# Side-chain replacements in a minibinder for PII interaction protein X

The target was PII interaction protein X from Cyanophyceae.

Target sequence: MSTETYLNHPNFGLLFRICLVGEGKELFATLYAHRLFFLVSSGPNGLSFEPTGRVEAKQLIEQRLRMIRRTGQQIEYDQLQKAYKQAF

Starting binder sequence: SVHLSYSVKRELAEALISAAENGEDLEEVIKRFMKERGYRAEVAESAVKTFKEFYRLYEKDGEFSVEMAIEQIELMLRNGGLRVFSASSQ

All structures and binding outcomes described here were computed rather than measured.

## Binder helices 3 and 4 and the loop before them

Of the starting baseline and the A44K+F54I variant, the baseline was the better predicted binder. Binder A44, in a loop, had only grazed target N11, whereas F54, in helix 3, had rested against target L36, F37, F38 and P51. The variant could not be placed reliably on the target. Losing the ring from this nonpolar patch was a plausible cause, although the lysine may have contributed.

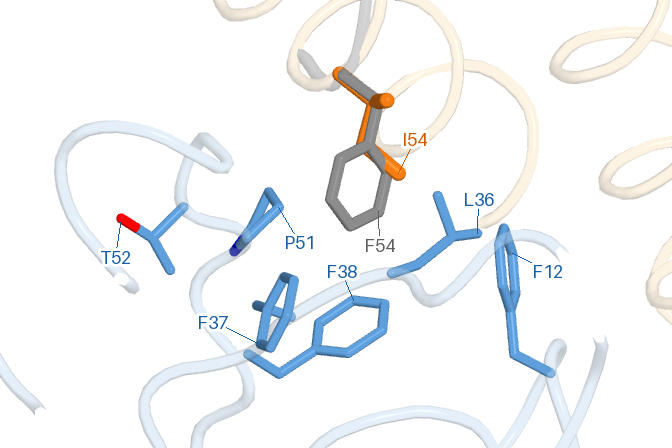
F54I is shown with target L36, F37, F38 and P51, with the old side chain in gray, the new one in orange and target residues in blue. The close-ups each come from a single predicted structure, whose polar contacts are dashed; the text counts only contacts that most of the models share.

Q72D was predicted to be strongly unfavorable for binding. Binder Q72, in helix 4, had lain against target F12 and L36, and the aspartate variant had no dependable bound model. A short, charged side chain probably suited these hydrophobic neighbors poorly, since burying a carboxylate strips away its water.

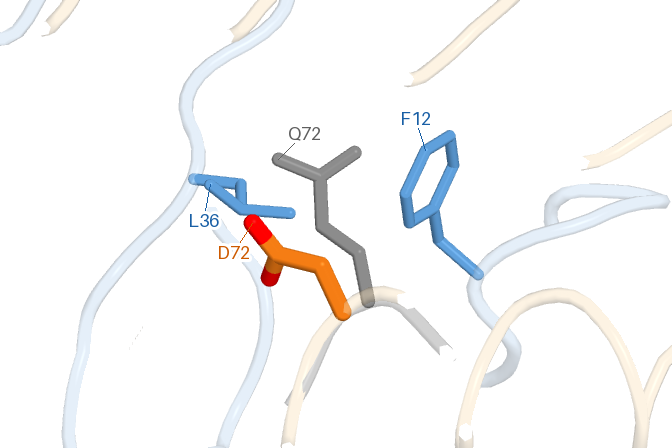
Q72D is shown with target F12 and L36.

The prediction for L57Y was a large loss of binding. Binder L57, in helix 3, had fitted against target P51, T52 and G53. With tyrosine, the binding geometry became uncertain, perhaps because the longer, rigid side chain lacked room so near the target backbone.

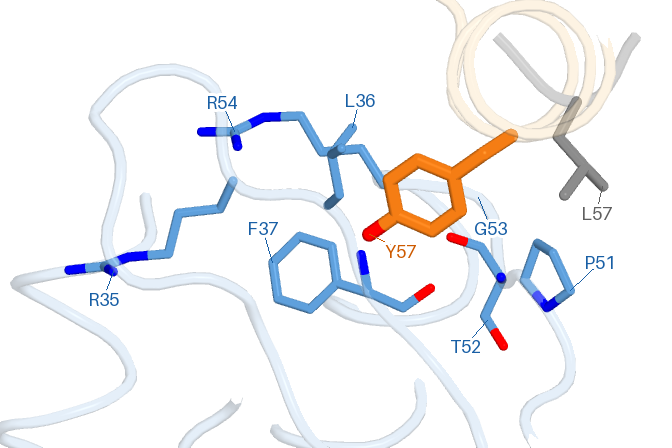
L57Y is shown near target P51, T52 and G53, with the variant superimposed on the earlier design's pose.

Applied to this binder, E53P+E67A was predicted to be highly detrimental. Binder E53 had contacted target P51, and E67, in helix 4, had only brushed target H34. No reliable complex emerged. Proline lacks the amide hydrogen needed within a helix and may have distorted helix 3, although its effect was not separated from that of the alanine.

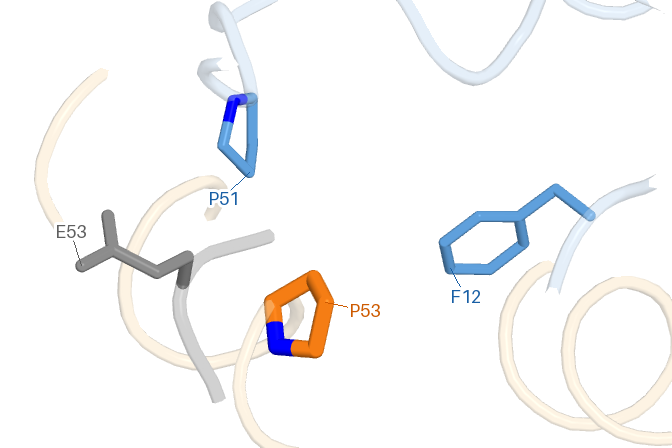
E53P is shown with target F12 and P51.

With F54Y+E71V, the modelled binder appeared to bind far less tightly. Tyrosine added a hydroxyl to the ring facing the nonpolar patch around target L36 and F38. Valine, in helix 4, could not reproduce the hydrogen bonds from binder E71 to the side chain and backbone of target H34. Either change could have mattered, and the variant's placement was too uncertain to tell.

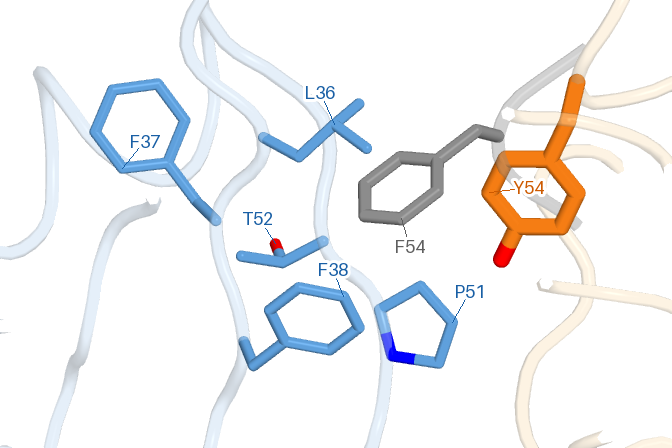
F54Y is shown with target L36, F37, F38 and P51.

A44P raised predicted binding above the baseline and was carried forward. Proline, like alanine, made only marginal contact with target N11, so the contacts did not explain the gain. It may have stiffened the binder loop leading into helix 3.

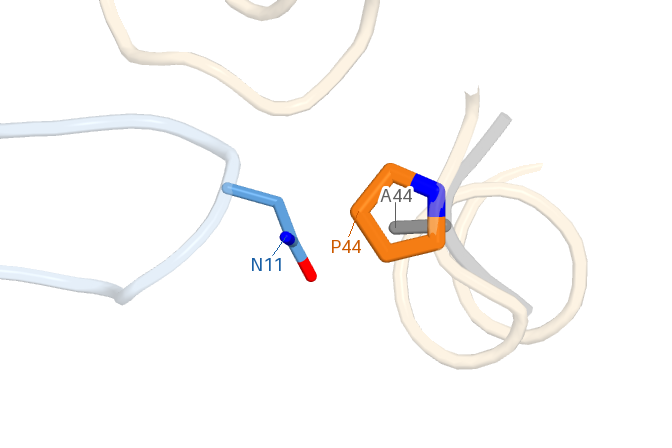
A44P is shown with target N11.

## The faces toward target F12, H34 and R54

Between the baseline and the Q72M variant, the prediction favored the variant, which became the new baseline. Methionine lay against target F12 and L36, as glutamine had. Together with the aspartate result, this suggested that the site preferred a long, flexible, nonpolar side chain that could be buried without giving up hydrogen bonds to water.

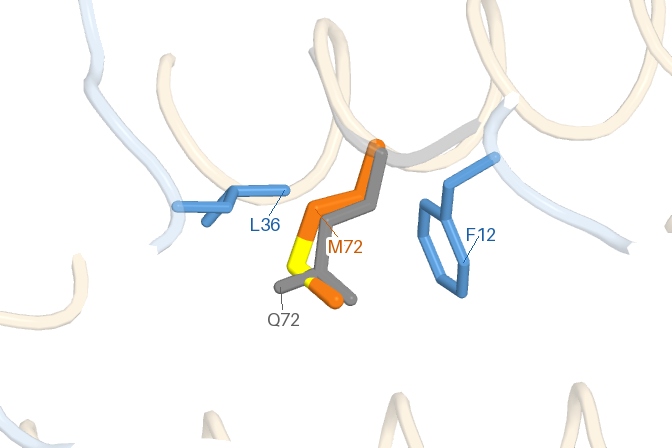
Q72M is shown with target F12 and L36.

Y58N+E71K was predicted to be strongly favorable, and both replacements were retained. In helix 3, binder Y58 had leaned on target G53 and R54, whereas N58 hydrogen-bonded to the R54 backbone. K71 gave up the glutamate's hydrogen bonds to target H34 and its contact with Y32, but stayed against H34 and bonded to the backbone of L31 and A33. Lysine's reach and positive charge suit exposed loop carbonyls.

Nearby, binder E67 settled against target H34 and binder M68 shifted from H34 to R54, while binder L57 and L75 lost contact with target G53 and Y32, respectively. The gain could not be assigned to either replacement alone.

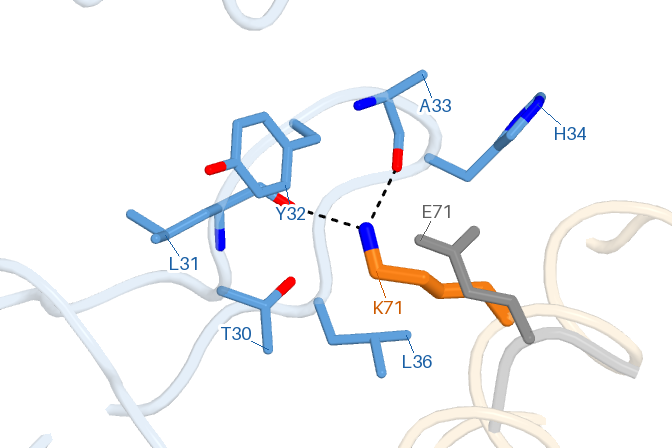
E71K is shown with target L31, Y32, A33 and H34.

The computed result for N79V was a loss of binding. Binder N79, in helix 4, had contacted target F12 and G13 and hydrogen-bonded to the F12 backbone. Valine touched N11, F12 and G13 but could not form that bond, a likely source of the loss. Binder A47 also disengaged from target N11, and K71 lost its bond to target L31.

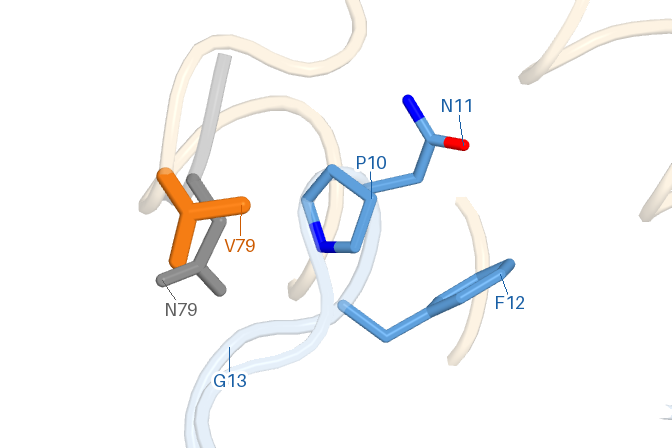
N79V is shown with target N11, F12 and G13.

## Contacts with target H34 and P51

E67M was predicted to be neutral for binding and was not adopted. Methionine lay against target H34 just as glutamate had, suggesting that this contact did not depend on a negative charge.

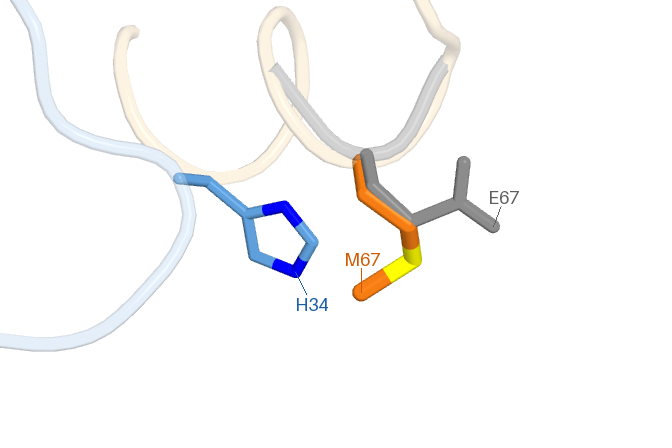
E67M is shown with target H34.

With E53R+E67Q, the binder was expected to bind about as tightly as the baseline, which was kept. Binder R53 preserved the contact with target P51, and Q67 that with target H34. Tolerance of a charge reversal suggested that position 53 met P51 mainly through the hydrocarbon part of its side chain.

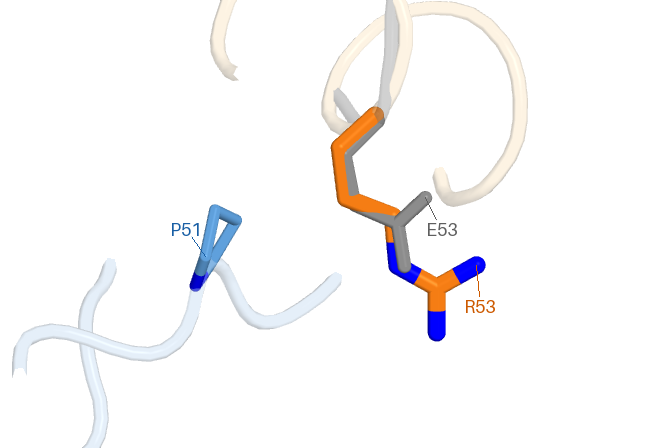
E53R is shown with target P51.

F54Q lowered predicted binding relative to the baseline. Glutamine still met target L36 and P51 and added a hydrogen bond to the F37 backbone, but lost the ring's packing against F37 and F38. Binder M68 also left target L36, and K71 lost its bonds to target L31 and A33. The new polar contact apparently did not compensate for the lost aromatic surface.

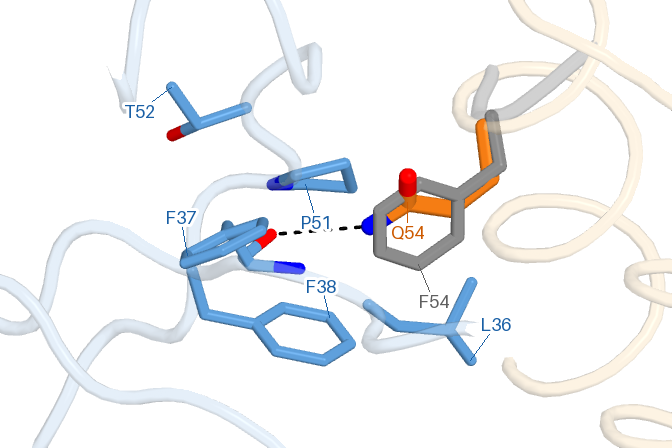
F54Q is shown with target L36, F37, F38 and P51.

## The target loop around N11 and neighboring surfaces

Compared with the L75V+N79Q variant, the baseline was by far the better predicted binder. In helix 4, binder L75 had contacted target F12 and T30, whereas the shorter valine met F12 and Y32. Q79 touched only target G13, without the bond to F12, perhaps because its amide sat too far out. Binder K71 traded its bonds to target L31 and A33 for contact with Y32. The effects of the two replacements could not be separated.

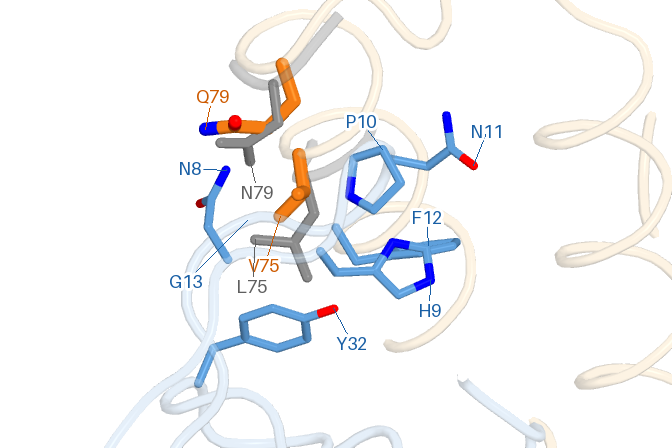
L75V+N79Q is shown with target N11, F12, G13 and Y32.

N79T was unfavorable for predicted binding. Threonine contacted target N11 and F12, but hydrogen-bonded to the backbone of N11 instead of F12, and the backbone bond from binder A47 to N11 disappeared. Polarity alone therefore seemed insufficient, with asparagine's length and amide geometry probably fitting this loop better.

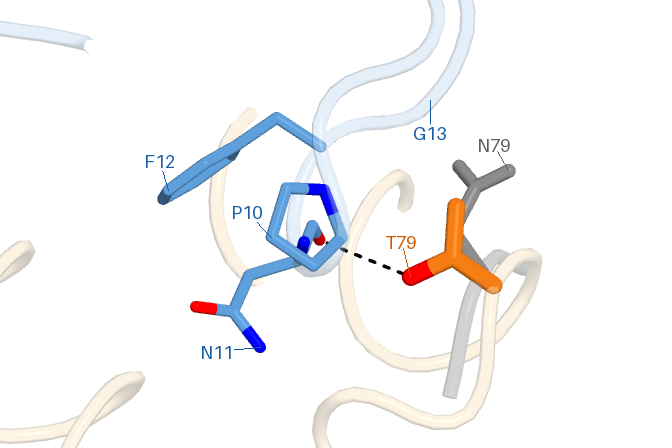
N79T is shown with target N11, F12 and G13.

For D61V+N79L, the computed outcome was a large loss. At binder position 61, in helix 3, valine kept the aspartate's contact with target V55. L79 merely skimmed target P10 through G13 and could not hydrogen-bond to F12. Binder A47 and K71 lost their bonds to target N11 and L31, respectively, and M68 left target R54, although binder L57 reached target G53 and both K71 and L75 reached Y32. The result matched the other replacements of N79, but D61V may have added to it.

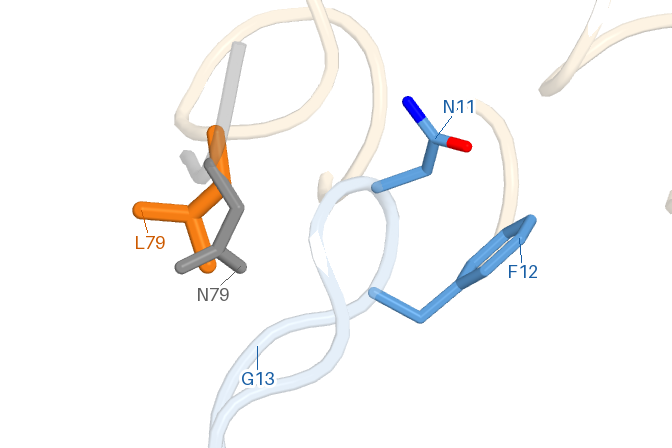
N79L is shown with target N11, F12 and G13.

In this binder, F54L+L75V was predicted to be detrimental. Leucine kept target L36 and P51 but did not reach F37 or F38, and V75 again exchanged target T30 for Y32. Binder K71 moved onto Y32 and lost its bonds to target L31 and A33, while N79 lost its bond to target F12. The smaller side chains may have loosened both helices on the target, though neither was tested alone.

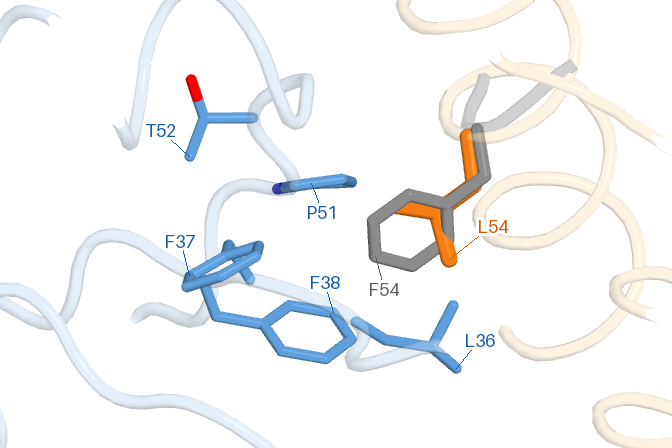
F54L is shown with target L36, F37, F38 and P51.

With S46R, modelled binding appeared about as tight as before, and the baseline was kept. Binder S46, in helix 3, had hydrogen-bonded to target N11, whereas arginine lay against target P10. The backbone bond from binder A47 to N11 was also lost. Either these bonds contributed little or the new contact offset them.

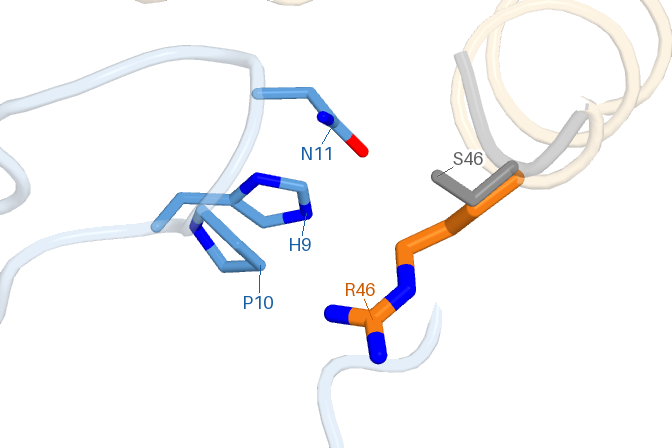
S46R is shown with target P10 and N11.

## The final design and the target's preferences

The best design carried A44P+Y58N+E71K+Q72M. Its interface was modelled with confidence, and it was predicted to bind far better than the starting design.

Final binder sequence: SVHLSYSVKRELAEALISAAENGEDLEEVIKRFMKERGYRAEVPESAVKTFKEFYRLNEKDGEFSVEMAIKMIELMLRNGGLRVFSASSQ

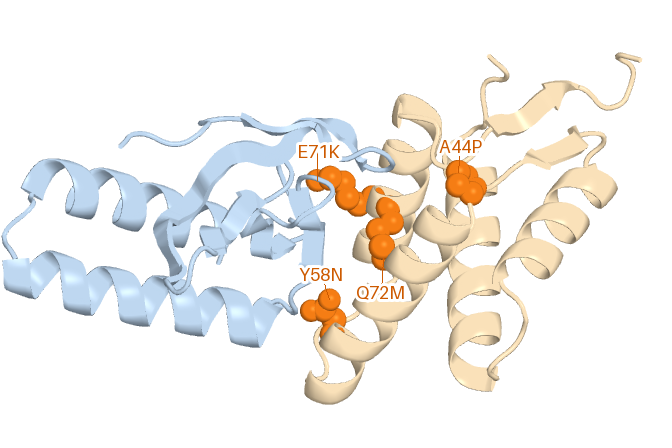
The final complex is shown with the target in pale blue, the binder in pale orange and the side chains that differ from the start as orange spheres.

The predictions favored a hydrophobic center on binder helices 3 and 4. Phenylalanine at 54 covered target L36, F37, F38 and P51, and methionine at 72 covered target F12 and L36, with T50, M68 and M76 alongside. Leucines at 57 and 75 completed this surface, although 75 was only changed in combination.

Around that center, the predictions favored polar side chains able to reach the target backbone: asparagine at 79 for F12 and, as a pair, asparagine at 58 for R54 and lysine at 71 for L31 and A33. Binder E63 also formed a salt bridge with target R54 that was not tested directly. Proline was favored in the loop at 44, and positions 46, 53 and 67 tolerated changes of charge.

The predictions argued against aspartate at 72, tyrosine at 57, and glutamine at 54. Every variant that replaced F54, L75 or N79 fared worse, as did the one carrying proline within helix 3, though several of these included a second replacement.